# Editing a minibinder against bacterial D-aminoacyl-tRNA deacylase

Target, bacterial D-aminoacyl-tRNA deacylase: MRLLIQRVTNATVTVDSERLGEISTGILALVGFGLEDTRDLPSSPVWKKMLDKVFHLRIFPDDEGRMNKSLVDITGDLMIISQFTLYADCKKGRRPSFTNACPPDVASFLFDTLLEDAHCQAPGHVATGRFGAMMELDFTNWGPVTIMLDSTTI

Starting binder: GLELTFELGGYEIVIEAKDKKEAFRKMQRIIFRAKRVYKMFGGKSPEVEKNFDKFIFVQPSKLKTVEDLRRFFEDFLRMVRENLSEEEIRELMR

In silico complex, binder last:
Amino acid sequence: MRLLIQRVTNATVTVDSERLGEISTGILALVGFGLEDTRDLPSSPVWKKMLDKVFHLRIFPDDEGRMNKSLVDITGDLMIISQFTLYADCKKGRRPSFTNACPPDVASFLFDTLLEDAHCQAPGHVATGRFGAMMELDFTNWGPVTIMLDSTTI
Amino acid sequence: GLELTFELGGYEIVIEAKDKKEAFRKMQRIIFRAKRVYKMFGGKSPEVEKNFDKFIFVQPSKLKTVEDLRRFFEDFLRMVRENLSEEEIRELMR
């Protein structure tokens, strides 16, 4: 499981010119699942650890400008977007391979489970896009702040 | 605080929340749980997926009052009764 998180002042997701969601200040999280991620992943300790990092990493400034506040501390928003291309294998040629990405049926199940758990814990608004759709994301990365989280190294 | 009570297939659903925002988040959790259960049981209908999308991508302007929120979730539970089996509903409520 991989999360690419960005600190944002805003984010929107659009499919076929229809706005499906938007957030203000918070985190944009791109999520991908790998070939080794099974339907049992949500029951593992690492699932909880990955989600805890999203909510509790101190990446927001306090009143003195120090990065001492979490998403929970600022009551920030969360946008979660499915991104299987986080599992791109670029070792051969100029065309990425996605054979290391989780099959769509399993990925869709894990994605919906992640959204269920995120809505349980989120301090602010939670938004998402449409799994498997061509999506347009518009956002301002604030900082910038970009952090890669991988369940195999966390 | 808020306490909203609903019925689904002989089950009682009680949503307790401090405000509408928290109540809506608890409803969203149940919506995604229902979609997950539908897929656990092999659900593949594009029509059923489109019905879930109506509730997942609800316009915020439609949910201004507690009454709006109650009608929204009642409409969702009607969709569940019409599209999920008794076994799927039993799993949802476990």
């Amino acid at each position: 499981m991989r999360l690419l998180i960005q600190r944002v002042t805003n984010a929107t997701v659009t499919v076929d010119s229809e706005r499906l969601g938007e957030i203000s200040t918070g985190i944009l999280a791109l999520v991908g699942f790998g070939l080794e991620d099974t339907r049992d992943l949500p029951s593992s300790p690492v699932w909880k650890k990955m989600l805890d990092k999203v909510f509790h990493l101190r990446i927001f400034p306090d009143d003195e400008g120090r990065m001492n506040k979490s998403l929970v501390d600022i009551t920030g928003d969360l946008m979660i977007i499915s991104q299987f291309t986080l599992y791109a294998d670029c070792k051969k040629g100029r065309r990425p391979s996605f054979t290391n990405a989780c099959p769509p049926d399993v990925a869709s199940f894990l994605f919906d489970t992640l959204l269920e758990d995120a809505h349980c814990q989120a301090p602010g608004h939670v938004a998402t896009g449409r799994f498997g759709a061509m999506m347009e994301l518009d956002f301002t990365n604030w900082g910038p702040v970009t952090i890669m989280l991988d369940s195999t190294t966390i | 605080g808020l306490e909203l009570t609903f019925e689904l297939g002989g089950y009682e659903i009680v949503i307790e929340a401090k405000d509408k925002k928290e109540a809506f988040r608890k409803m969203q959790r149940i919506i995604f749980r229902a979609k997950r259960v539908y897929k656990m049981f092999g659900g593949k209908s594009p029509e059923v997926e489109k019905n879930f999308d109506k509730f997942i991508f609800v316009q915020p302007s439609k949910l201004k009052t507690v009454e709006d929120l109650r009608r929204f979730f009642e409409d969702f539970l009607r969709m569940v009764r019409e599209n999920l089996s008794e076994e799927e509903i039993r799993e949802l409520m476990r």

All structures and binding outcomes here are computational predictions, and none was measured in an assay.

## Arg36 to Met

The thing to know about Arg36 to Met is that it greatly weakened the predicted interaction. From the binder's first helix, Arg36 had lain against target Phe109 and Thr113 and formed a salt bridge with Glu116. Methionine offered a long, flexible chain without the charge, and the variant could not be docked reliably. The salt bridge probably mattered, and the starting design stayed the incumbent.

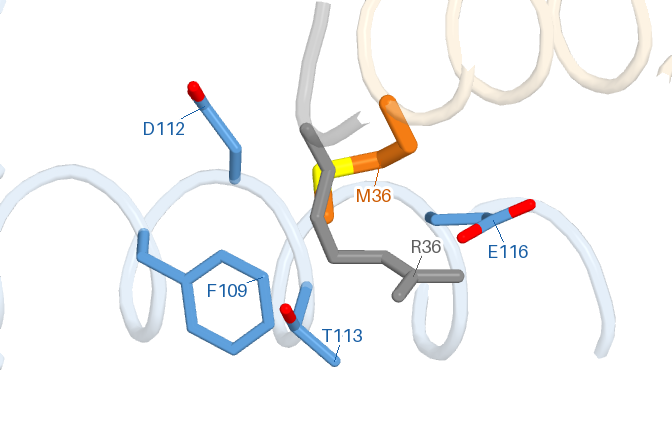
Arg36 to Met beside target Phe109, Asp112, Thr113 and Glu116, with the old side chain gray, the new one orange and the target's residues blue. Here and below, any dashes link polar atoms that lie close in one sampled model; the description keeps to bonds found in a majority of the models.

## Gln28 to Met

Predicted binding improved greatly after Gln28 to Met, also on the first helix. The glutamine had both touched and hydrogen-bonded to target His119, while methionine kept only the packing. Nearby, binder Arg33 gained a salt bridge to target Glu116 as Arg29 lost its own, and binder Lys35 gained one to target Asp112. A nonpolar chain may have suited the histidine ring better, though the rearranged charges could also have contributed. This variant became the incumbent.

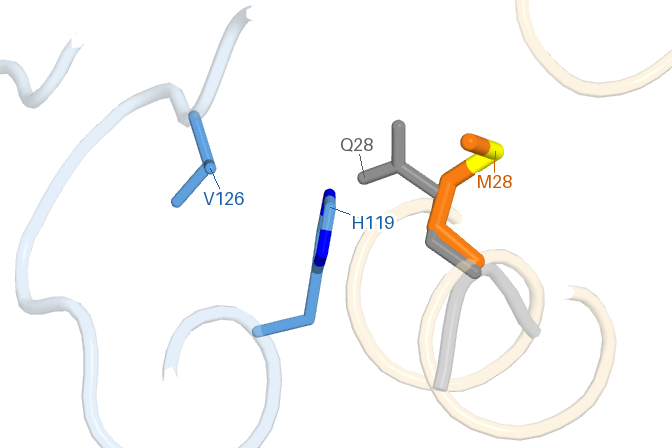
Gln28 to Met, with target His119 and Val126.

## Asp53 to Trp

Asp53 to Trp rendered the binder far less potent than the incumbent in the prediction. Asp53, on the second helix, had paired with target Arg130. Tryptophan can stack against arginine, but here no credible complex emerged. Lost charge, added bulk or both could have been responsible.

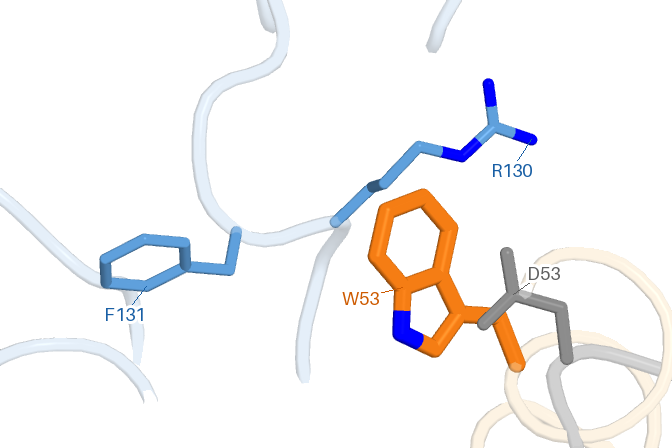
Asp53 to Trp, with target Arg130 and Phe131.

## Asp53 to Glu

The computed binding call for Asp53 to Glu was a gain. Glutamate preserved the salt bridge to target Arg130 and also packed against that residue. Its extra methylene presumably let it lie along the arginine while keeping the charges together. Glu53 joined Met28 in the new incumbent.

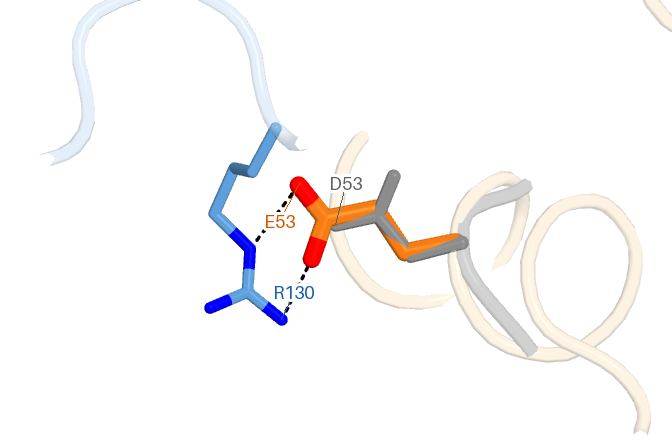
Asp53 to Glu, with target Arg130.

## Glu53 to Met

Glu53 to Met sharply weakened the modelled interaction. Methionine had roughly the reach of glutamate but could not replace its salt bridge to target Arg130, and the binder's placement became uncertain. As with tryptophan, a nonpolar surface seemed a poor substitute for the acid.

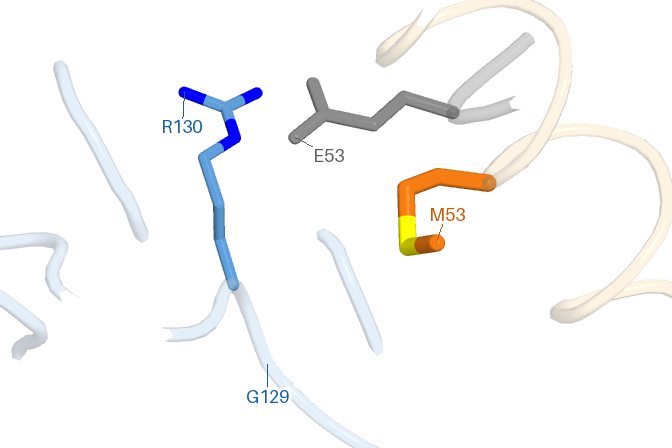
Glu53 to Met, with target Gly129 and Arg130.

## Gln59 to Glu

After Gln59 to Glu, predicted binding remained comparable. From a binder loop, Gln59 had hydrogen-bonded to the backbone of Arg19, on a target strand. Glutamate made no lasting contact with the target, even with that arginine's positive charge on offer. The hydrogen bond apparently contributed little, and the incumbent was kept.

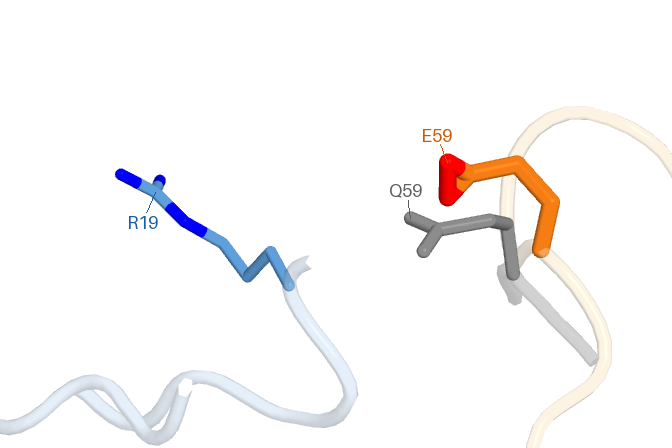
Gln59 to Glu, with target Arg19.

## Phe32 to Asn

Phe32 to Asn left the binder far less potent in the model. The ring had sat in the middle of the first helix's binding face, against Asp112, Leu115, Glu116 and His119 on successive turns of a target helix. With asparagine, no dependable pose was found. A small polar amide probably could not cover that broad patch.

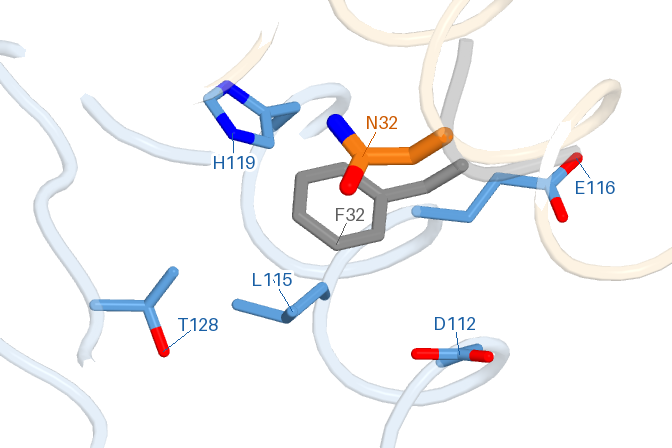
Phe32 to Asn, with target Asp112, Leu115, Glu116, His119 and Thr128.

## Lys39 to Gln

The predicted call for Lys39 to Gln was a large loss. Further along the first helix, Lys39 had hydrogen-bonded to target Ser108, rested on Phe109 and formed a salt bridge with Asp112. Glutamine only grazed those residues. Although it could still donate hydrogen bonds, it was shorter and neutral, which suggested that this site needed reach, charge or both.

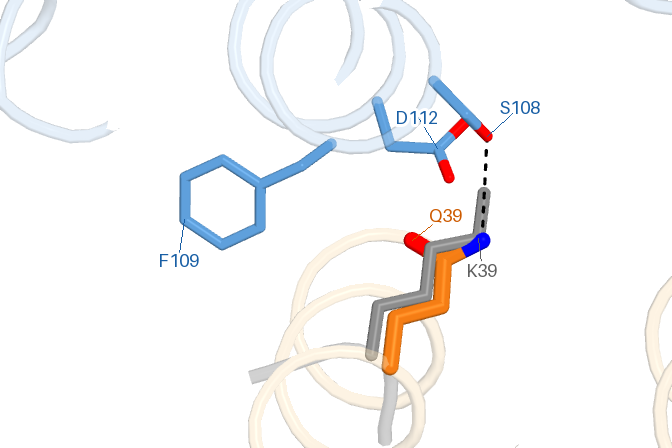
Lys39 to Gln, with target Ser108, Phe109 and Asp112.

## Lys39 to Trp

Lys39 to Trp greatly weakened the computed interaction. The indole settled against target Asp105, giving up the lysine's contacts with Ser108, Phe109 and Asp112. A large ring served no better than an amide, consistent with a need for a flexible, positively charged chain.

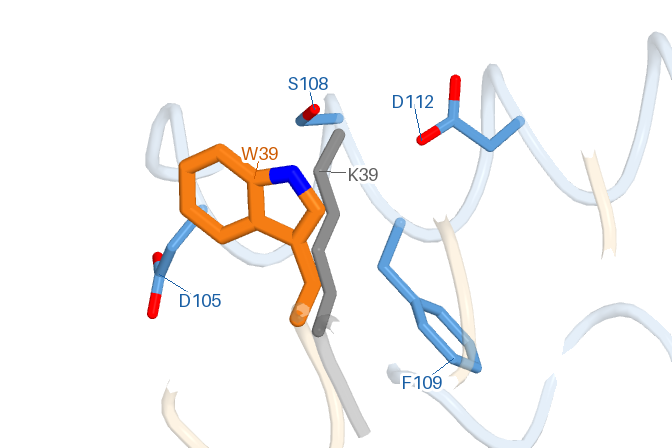
Lys39 to Trp, with target Asp105, Ser108, Phe109 and Asp112.

## Gln59 to Met

Modelled binding stayed about the same after Gln59 to Met. Methionine traded the hydrogen bond to the backbone of target Arg19 for packing against Glu22, and binder Pro60 came to rest on target His125. These contacts brought no evident advantage, so the incumbent kept Gln59.

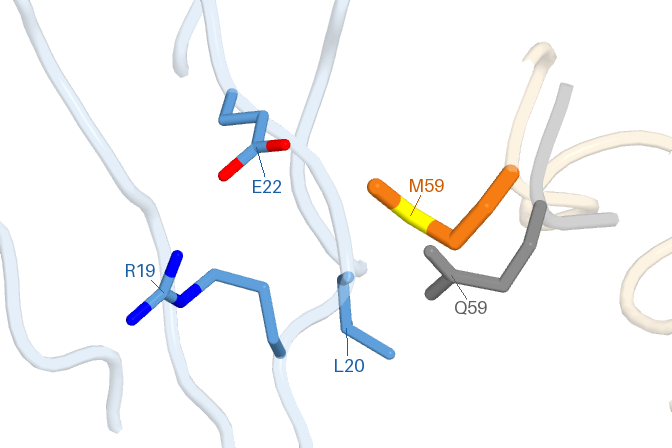
Gln59 to Met, with target Arg19, Leu20 and Glu22.

## Arg36 to Tyr

Arg36 to Tyr made the binder much less potent than the incumbent in the prediction. Tyrosine retained the packing on target Phe109 and Thr113 but lost the salt bridge to Glu116. Other contacts along the binder helix went too: Arg25 lost its hydrogen bond to the backbone of target Gly124, Arg29 came off Glu116, and Phe32 came off Asp112. Together with the methionine result, this pointed to the arginine's charge as important for seating the helix.

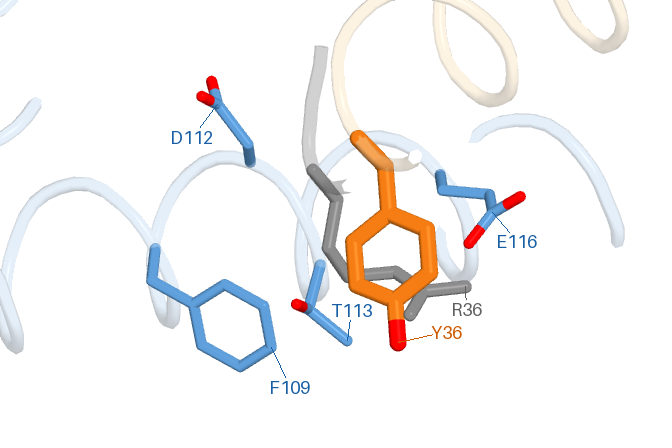
Arg36 to Tyr, with target Phe109, Asp112, Thr113 and Glu116.

## Glu53 to Gln

For Glu53 to Gln, the computed call was a heavy loss. Glutamine nearly matched the shape of the glutamate that had lain against target Arg130, but could not form its salt bridge, and no convincing binding mode resulted. With size essentially unchanged, this was the cleanest evidence that position 53 needed a negative charge.

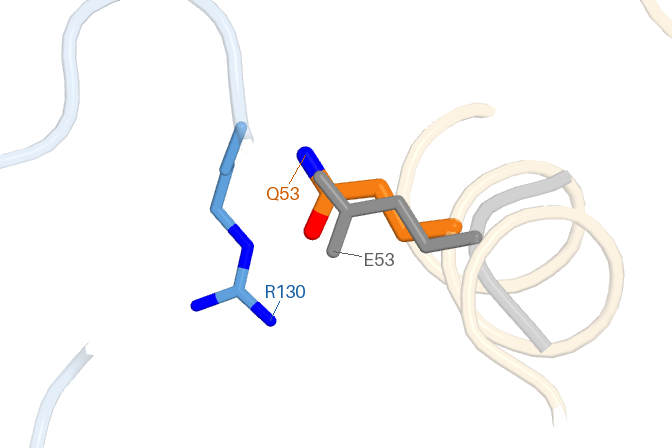
Glu53 to Gln, with target Arg130.

## Lys35 to Asn

Lys35 to Asn weakened the predicted interaction considerably. Lys35, on the first helix, had packed and ion-paired with target Asp112, which the short, neutral asparagine scarcely reached. Binder Pro60 picked up target His125, but the Arg25 hydrogen bond to target Gly124 was lost, as was the packing of binder Arg29 on Glu116 and of Phe32 on Asp112. Removing the salt bridge may have loosened the helix well beyond the edited site.

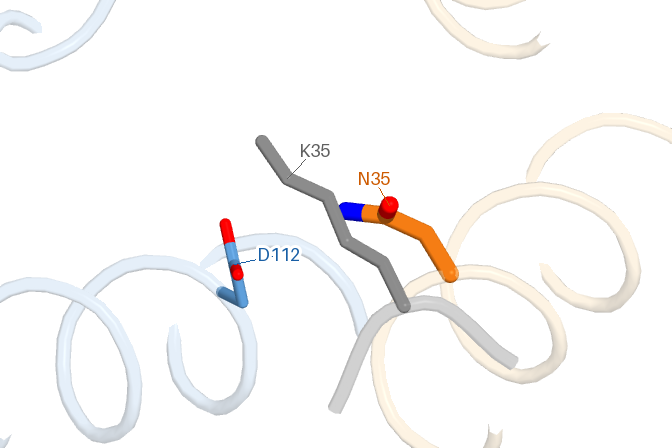
Lys35 to Asn, with target Asp112.

## Pro60 to Tyr

Predicted binding deteriorated after Pro60 to Tyr. This loop proline had no persistent target contact in the incumbent, and tyrosine merely brushed target His125. Binder Arg25 gained packing on target Cys120 but lost its hydrogen bond to Gly124, while Arg33 lost both its packing and its salt bridge with target Glu116. The local contacts did not explain the decline; proline may have been holding the loop in a useful shape.

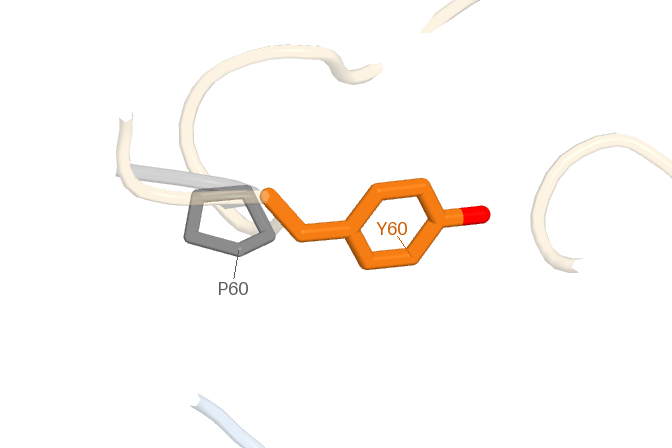
Pro60 to Tyr, with the old binder laid onto the new pose and no target residue close enough to draw.

## Lys35 to Tyr

Lys35 to Tyr rendered the binder far less potent in the model. The lysine's packing and salt bridge with target Asp112 gave way to a complex too uncertain to interpret. Asparagine and tyrosine differed greatly in size but were both neutral, making the lost charge the likeliest shared cause.

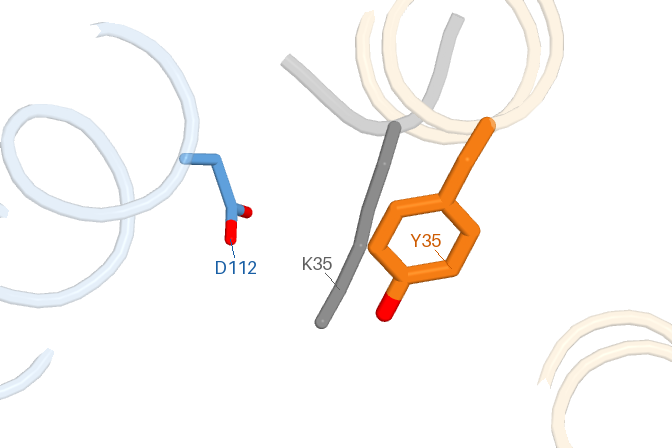
Lys35 to Tyr, with target Asp112.

## The final design

The best design carried Gln28 to Met and Asp53 to Glu. It was predicted to bind far better than the starting binder, with a confidently modelled interface.

Final binder: GLELTFELGGYEIVIEAKDKKEAFRKMMRIIFRAKRVYKMFGGKSPEVEKNFEKFIFVQPSKLKTVEDLRRFFEDFLRMVRENLSEEEIRELMR

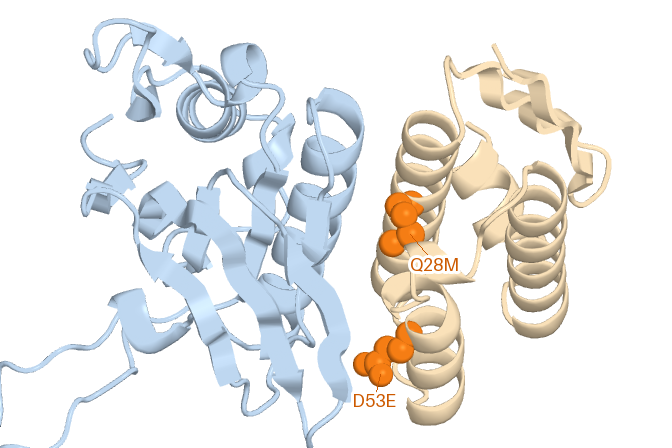
The whole final complex, with the target pale blue, the binder pale orange and the side chains that differ from the start as orange spheres.

## What this target wants from a binder

The predictions favored a binder helix that met the target's acidic helical face with long, basic side chains: Lys35 and Lys39 at target Asp112, and Arg36 at Glu116. Alongside them, they favored a broad hydrophobic group, Phe32, over target Leu115 and its neighbors, and the flexible, nonpolar Met28 against His119. On the second helix they favored an acid at position 53 facing target Arg130, with glutamate ahead of aspartate.

Binder Arg25, Arg29, Arg33 and Phe57 also contacted the target, the last at Leu20 and Thr128 to Arg130, but none was edited, so their importance was untested. Position 59 tolerated both glutamate and methionine. The predictions argued against neutral replacements at 35, 36, 39 or 53, a small polar residue at 32, and exchanging Pro60 for tyrosine.